The target is a Ca2+-binding EF-hand superfamily protein from Bacillales, possibly just one domain of it.

Target sequence: MKIKKSKAERKRDRAILQQYHKKMTEDALNPLYEQFVKWKDGSLPYDELTDFIHQFHKHNQEIWKTFHYFDNEQLIFEAKKNN

Starting minibinder sequence: SEAEELFKLMLEINNKIQEAPQKAQDEIDDIIDDLDEEEEEEFIEEVEEEYKEPTPDEFAEKSHKYYKFLEKLAELGSAEEAVEAAKEALKEFF

Here is the predicted structure of the unmutated complex.
Amino acid sequence: MKIKKSKAERKRDRAILQQYHKKMTEDALNPLYEQFVKWKDGSLPYDELTDFIHQFHKHNQEIWKTFHYFDNEQLIFEAKKNN
Amino acid sequence: SEAEELFKLMLEINNKIQEAPQKAQDEIDDIIDDLDEEEEEEFIEEVEEEYKEPTPDEFAEKSHKYYKFLEKLAELGSAEEAVEAAKEALKEFF
């Protein structure tokens, strides 16, 4: 259906998408990790930590949907826009 | 530090659960680079038959296990215990 890309273009595109997935994953996980650190230090109540875990869980599902349901060309466009 | 190690383990487990299709496509392209046109067609047919993209239900199950794992980390008393729990979880998730 789409124009057939060269091997070099496909490899570059996948590297872009892999980096984008890595960035989205780290952007979701870093805030949760910071809350774990606060909880271990005693500055975050357990109830607040479980709220962050739940919000991360929802965010992680959206990341999965993004990378499994979006067309690759749309994802590449979004990745370049967010860089 | 143990905190940095925990983060890396949590990220690694999360990546296994995500099963991003772009990673599988990269592996396929590397194999295709060495094939002629007839071998490529045969390989693609084998991959389509063998490779099954995870369903929403399969992801939901793994995601739920990861969620419970994160709650378990919150119950542990030290970063060292959390790192050990993450290493064990990684073995279960592959």
């Amino acid at each position: 259906m789409k124009i057939k890309k060269s091997k070099a273009e496909r490899k570059r595109d996948r590297a872009i998408l892999q980096q984008y997935h890595k960035k989205m994953t780290e952007d979701a996980l870093n805030p949760l990790y910071e809350q774990f650190v606060k909880w271990k230090d005693g500055s975050l109540p357990y109830d607040e930590l479980t709220d962050f875990i739940h919000q991360f869980h929802k965010h992680n599902q959206e990341i999965w949907k993004t990378f499994h349901y979006f067309d690759n060309e749309q994802l590449i466009f979004e990745a370049k826009k967010n860089n | 530090s143990e905190a940095e190690e925990l983060f890396k383990l949590m990220l690694e487990i999360n990546n296994k659960i995500q099963e991003a299709p772009q990673k599988a496509q990269d592996e396929i392209d590397d194999i295709i680079d060495d094939l002629d046109e007839e071998e490529e067609e045969e390989f693609i047919e084998e991959v389509e038959e063998e490779y099954k993209e995870p369903t929403p239900d399969e992801f939901a199950e793994k995601s739920h296990k990861y969620y419970k794992f994160l709650e378990k980390l919150a119950e542990l008393g030290s970063a060292e215990e959390a790192v050990e729990a993450a290493k064990e979880a990684l073995k279960e998730f592959f």

Nothing here was measured: every structure and every effect on binding is a computed prediction.

Does F7Q, in the binder's first helix, favour binding or disfavour it?

Result: Disfavours it, the model predicts. Phe7 lies against target Leu29, Asn30 and Tyr33, whereas the Gln7 mutant cannot be placed reliably. A polar amide is probably a poor substitute for a ring beside leucine and tyrosine. The start remains the parent sequence, the best so far, which only a better mutant replaces.

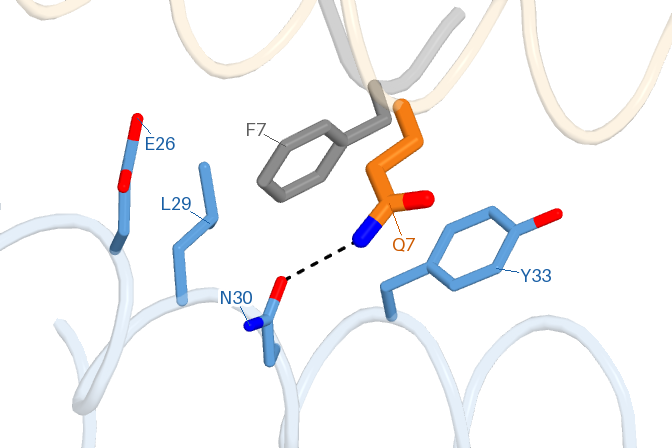
F7Q near target Leu29, Asn30 and Tyr33, with the old side chain gray, the new one orange and target residues blue. Here and below, any dashes link polar atoms that lie close in one sampled model; some don't hold up in repeat predictions, and the text doesn't count them.

Should I expect K52R, in a binder loop, to boost binding?

Result: Yes, a boost is predicted. Neither lysine nor arginine keeps a contact with the target, so local contacts do not explain it. Elsewhere, binder Asn14 and Ile17 gain contact with target Trp64, while binder Gln18 loses its hydrogen bonds to target Asn60. This mutant becomes the parent sequence.

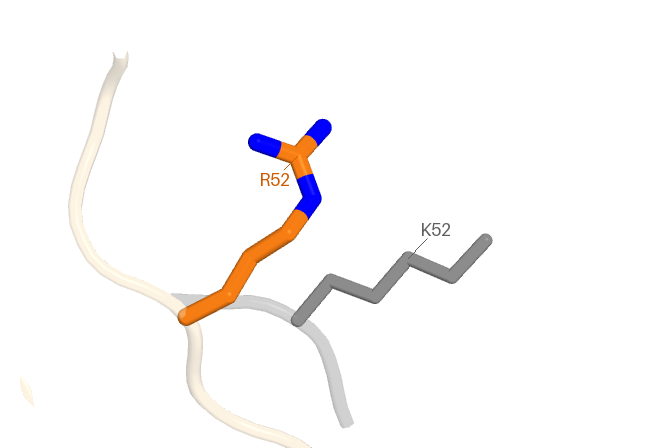
K52R, with no target residue close enough to draw.

How does E53S in the loop, with F59L, A74N and L76A in helix 3, rate: helps, hurts or neutral?

Result: Neutral, as modelled. Binder Ser53 gives up glutamate's contact with target Tyr69. Leu59 keeps target Trp64, Lys65 and Tyr69, exchanging Gln61 for His68. Asn74 trades target Phe36 for Tyr46 and Ile53, and Ala76 retains a backbone hydrogen bond to target Lys40, which needs no particular side chain. Gains and losses may cancel, and the parent sequence stays.

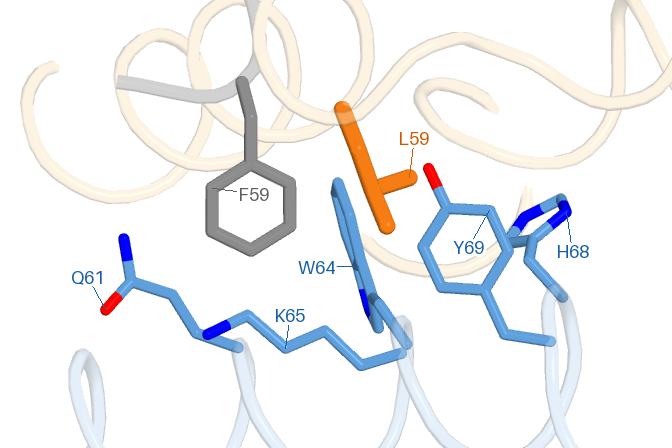
F59L beside target Trp64, Lys65, His68 and Tyr69.

Do Q22N in helix 1 and P54E in the loop favour binding or disfavour it?

Result: They are predicted to disfavour it. Binder Gln22 touches target Leu17 and hydrogen-bonds to Asn72; the shorter asparagine only grazes target Gln18. Binder Pro54 rests against target His68 and Tyr69, but glutamate leaves them for a hydrogen bond to Trp64. Either loss could be responsible.

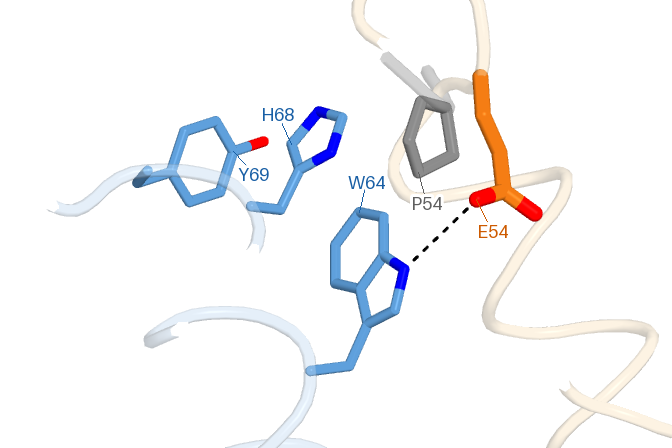
P54E near target Trp64, His68 and Tyr69.

Should I expect D33A in helix 1 and E37L in helix 2 to boost binding?

Result: No, expect a steep decline. Binder Asp33 forms a salt bridge with target Lys11, and Glu37 brushes target Ser6, Lys7 and Arg10. The mutant has no dependable placement, perhaps because it removes two negative charges facing a positive patch.

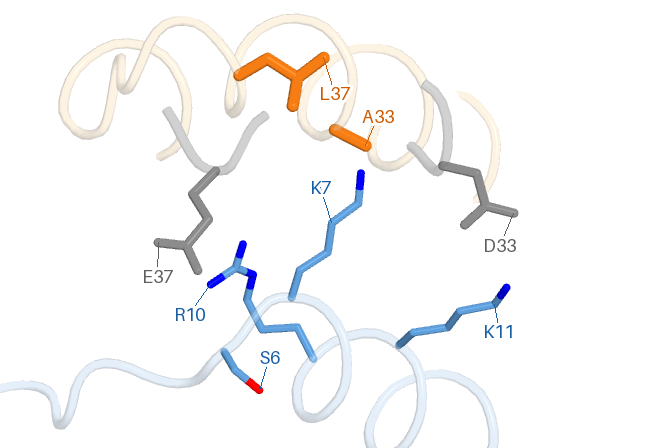
D33A and E37L overlaid on the earlier pose, near target Lys7, Arg10 and Lys11.

How do F7L in helix 1 and F43E in helix 2 rate: help, hurt or neutral?

Result: They hurt badly in the prediction, and no convincing complex emerges. Leucine is hydrophobic but may cover target Leu29 and Tyr33 less well than Phe7 does. Binder Phe43 has no lasting target contact, so a charge there might instead disturb the binder's fold.

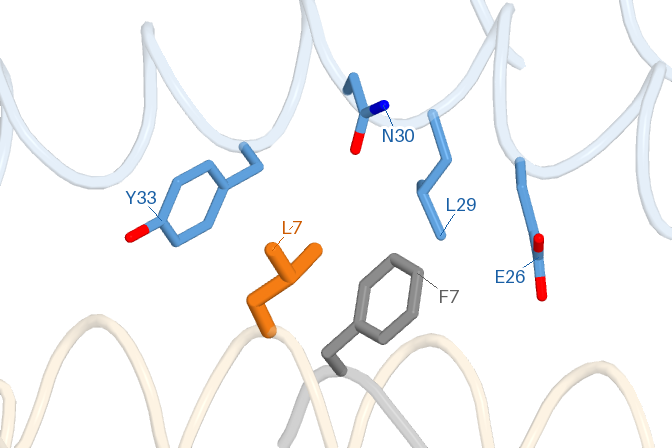
F7L near target Leu29, Asn30 and Tyr33.

Do F7L and I17F in helix 1, P54F in the loop and Y67N in helix 3 favour binding or disfavour it?

Result: They strongly disfavour predicted binding, leaving the binder's placement uncertain. All four positions touch the target: Phe7 at Leu29 and Tyr33, Ile17 at Trp64, Pro54 at His68 and Tyr69, and Tyr67 at Ile53 and His57. Blame cannot be assigned, though every mutant lacking Phe7 loses ground.

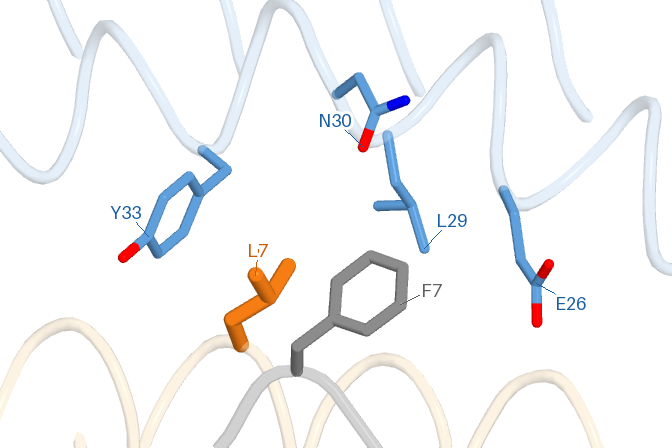
F7L beside target Glu26, Leu29, Asn30 and Tyr33.

Should I expect E4M, Q18E and E19D in helix 1, with E40R in helix 2, to boost binding?

Result: No, expect a large decline, with no trustworthy pose. Binder Gln18 hydrogen-bonds to target His21, and glutamate lacks its donor group. Binder Glu40 pairs with target Arg10, which arginine would repel. Glu4 and Glu19 only skim target Tyr33 and His68, respectively, making the other changes likelier suspects.

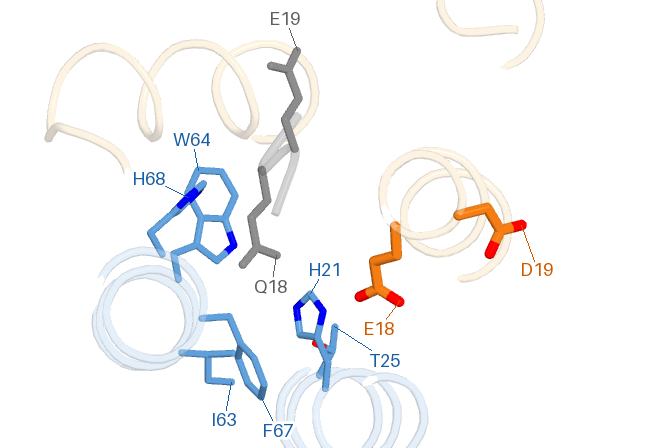
Q18E and E19D overlaid on the earlier pose, near target His21, Trp64 and His68.

How do P21Y in helix 1 and A79F in helix 4 rate: help, hurt or neutral?

Result: They help, by the model's estimate. Binder Pro21 hardly reaches target Phe67, while tyrosine settles against Trp64. Binder Ala79 has no regular partner, while phenylalanine reaches target Val37 and Lys40. The pose shifts too. Both rings plausibly add buried surface, and losing proline may steady the helix. Both enter the parent sequence.

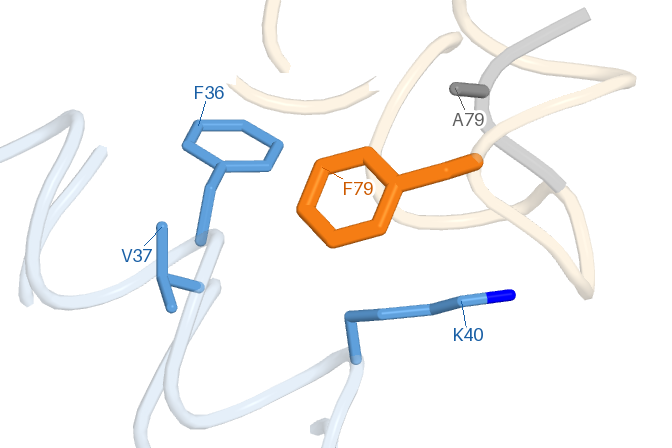
A79F near target Phe36, Val37 and Lys40.

Do I17L in helix 1 and L70K in helix 3 favour binding or disfavour it?

Result: They are computed to disfavour it sharply, and the complex is no longer well defined. I17L is a mild change at a faint contact with target Trp64. Binder Leu70, however, nestles among target Leu32, Ile53 and Phe56, so burying a lysine there is the more probable cause.

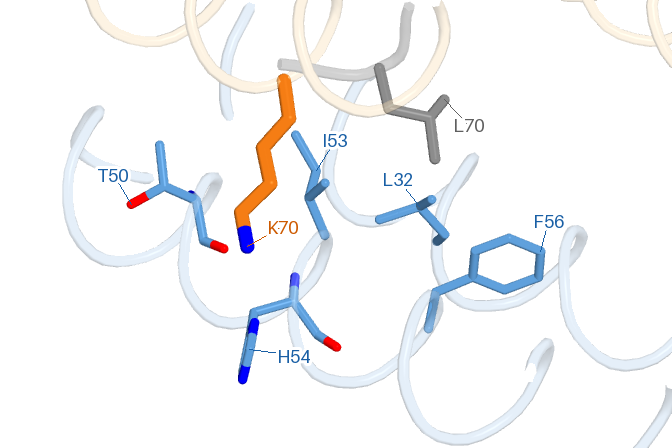
L70K overlaid on the earlier pose, near target Leu32, Ile53 and Phe56.

Should I expect N14L in helix 1, with P56A, F59Y and E71L in helix 3, to boost binding?

Result: Yes, a boost is likely in the model. Binder Leu14 keeps asparagine's contact with target Thr25 and adds Leu29 and Phe56. Leu71 lies against target Thr50 and Ile53, where glutamate hardly made contact. Ala56 gains target Trp64, while Tyr59 keeps Trp64 but loses Lys65 and His68. Better hydrophobic coverage may explain the gain, though no change is tested alone. All four join the parent sequence.

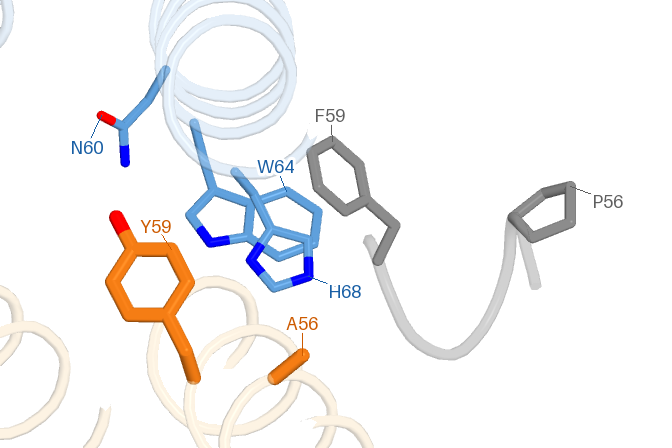
F59Y and P56A near target Asn60, Trp64 and His68, with the old binder overlaid on the new pose.

How does Y67I, in helix 3, rate: helps, hurts or neutral?

Result: Helps, the model suggests. Binder Tyr67 touches target Ile53, His54 and His57 and hydrogen-bonds to His54. Isoleucine gives up both histidines, keeps Ile53 and gains Phe56. The pose shifts, bringing binder Ala3 against target Phe36 and Lys40. A compact hydrophobic side chain apparently outweighs the lost hydrogen bond, and Ile67 enters the parent sequence.

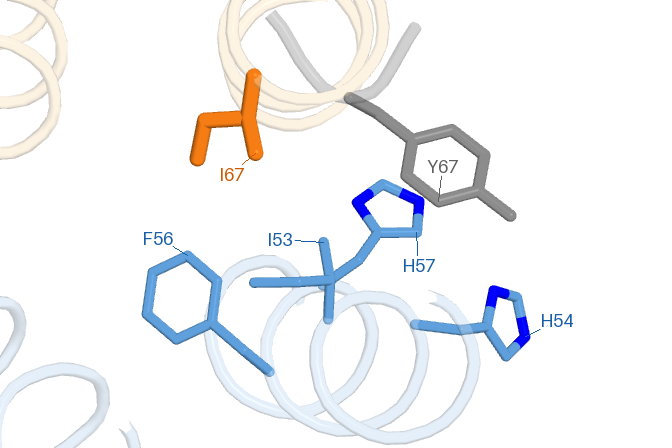
Y67I among target Ile53, His54, Phe56 and His57.

Do L6D, L11E, E19D and D29L, all in helix 1, favour binding or disfavour it?

Result: They heavily disfavour modelled binding, and no credible pose remains. Acids replace binder Leu6, which meets target Phe36, and Leu11, which meets target Glu26 and Leu29. D29L removes salt bridges to target Arg10 and Arg14, and E19D shortens a side chain touching target Gln18. Charges on hydrophobic surface and lost ion pairs could both contribute.

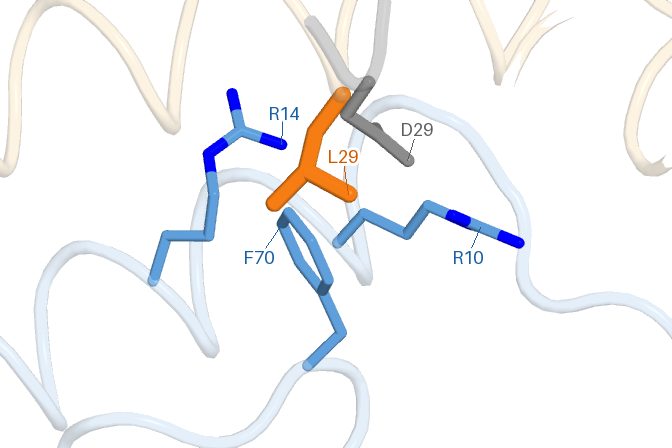
D29L near target Arg10, Arg14 and Phe70.

Should I expect M10F, in helix 1, to boost binding?

Result: No, expect a decline. Both side chains touch target Phe36, so the ring adds no partner. Elsewhere, despite some new contacts, binder Ile67 loses target Phe56 and Ala56 loses target Tyr69. Flexible methionine may fit this space better than a rigid ring.

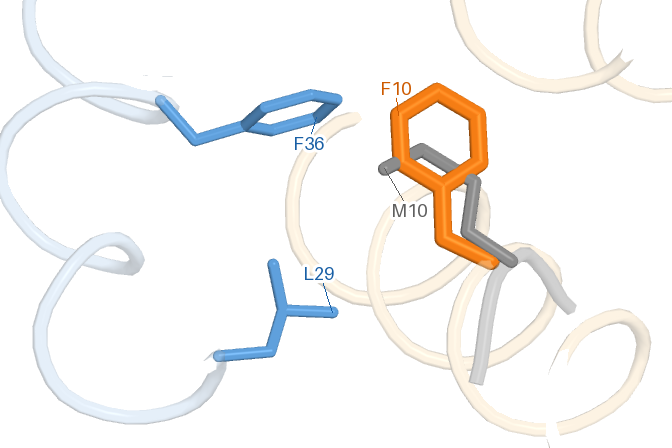
M10F beside target Leu29 and Phe36.

How does E19D in helix 1, with A56M, I67L and A74V in helix 3, rate: helps, hurts or neutral?

Result: The set is predicted to hurt greatly. Binder Asp19 gains a hydrogen bond to target Gln18 and a salt bridge to Lys22. But Met56 loses alanine's contacts with target Lys65 and Tyr69, and Leu67 loses target Ile53, while Val74 still touches target Trp39. Shape may matter more than hydrophobicity alone, although E19D, present only in losing mutants, cannot be cleared.

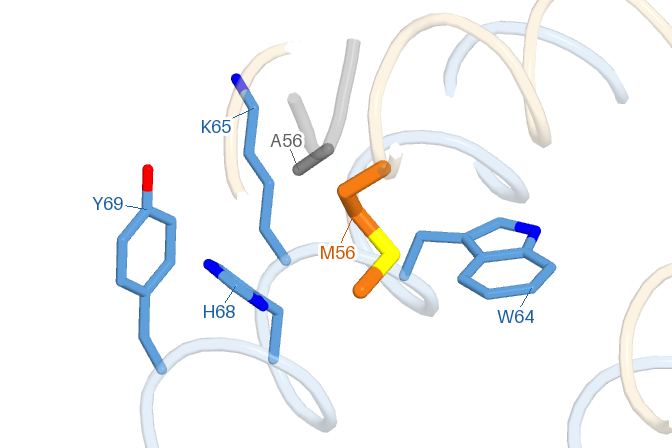
A56M near target Trp64, Lys65, His68 and Tyr69.

Do A3T, Q18R and Y21M in helix 1, with P54A in the loop, favour binding or disfavour it?

Result: They disfavour it in the prediction. The pose shifts, and binder position 3 moves from target Phe36 and Lys40 to Tyr33. Arg18 loses glutamine's contact with target Trp64 and its hydrogen bonds to Thr25 and the Lys22 backbone. Met21 keeps target Trp64 but not His68, and Ala54 loses a marginal touch on His68. These losses may add up, and the parent sequence stands.

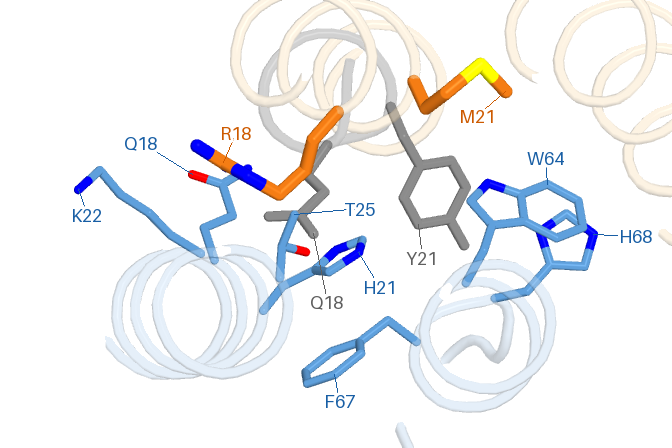
Q18R and Y21M near target His21, Lys22, Thr25, Trp64 and His68.

The best design carries N14L, P21Y, K52R, P56A, F59Y, Y67I, E71L and A79F. It is predicted to bind far better than the start, with a confidently modelled interface.

Final sequence: SEAEELFKLMLEILNKIQEAYQKAQDEIDDIIDDLDEEEEEEFIEEVEEEYREPTADEYAEKSHKYIKFLLKLAELGSFEEAVEAAKEALKEFF

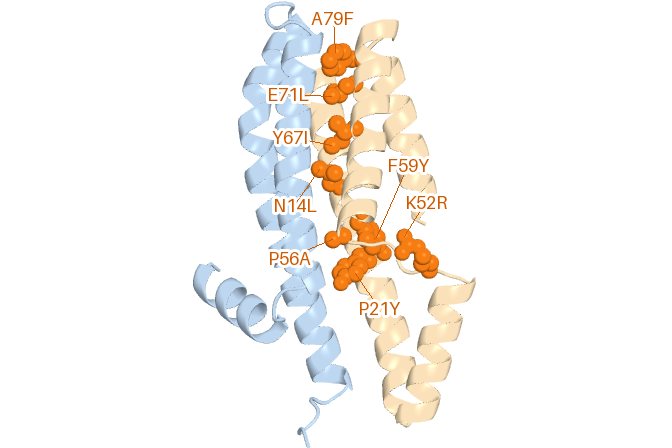
The final complex, target pale blue and binder pale orange, with side chains that differ from the start as orange spheres.

The predictions favour hydrophobic cover from binder helices 1 and 3 over target Leu29, Tyr33, Phe36, Trp39, Ile53 and Phe56. On the binder, that means Phe7, flexible Met10, branched Ile67 and leucines at 6, 11, 14 and 71, joined by Phe79 from helix 4. Around target Trp64 and His68, they favour tyrosines at binder positions 21 and 59 and a small Ala56, with Gln18 hydrogen-bonding nearby. Target Arg10, Lys11 and Arg14 suit the binder's aspartates at 29, 30 and 33.

The predictions argue against replacing binder Phe7, putting a ring at 10, charging hydrophobic positions such as 6, 11 and 70, or removing acids that face the basic patch. Only K52R, Y67I, F7Q and M10F are tested singly, so the other preferences are less certain.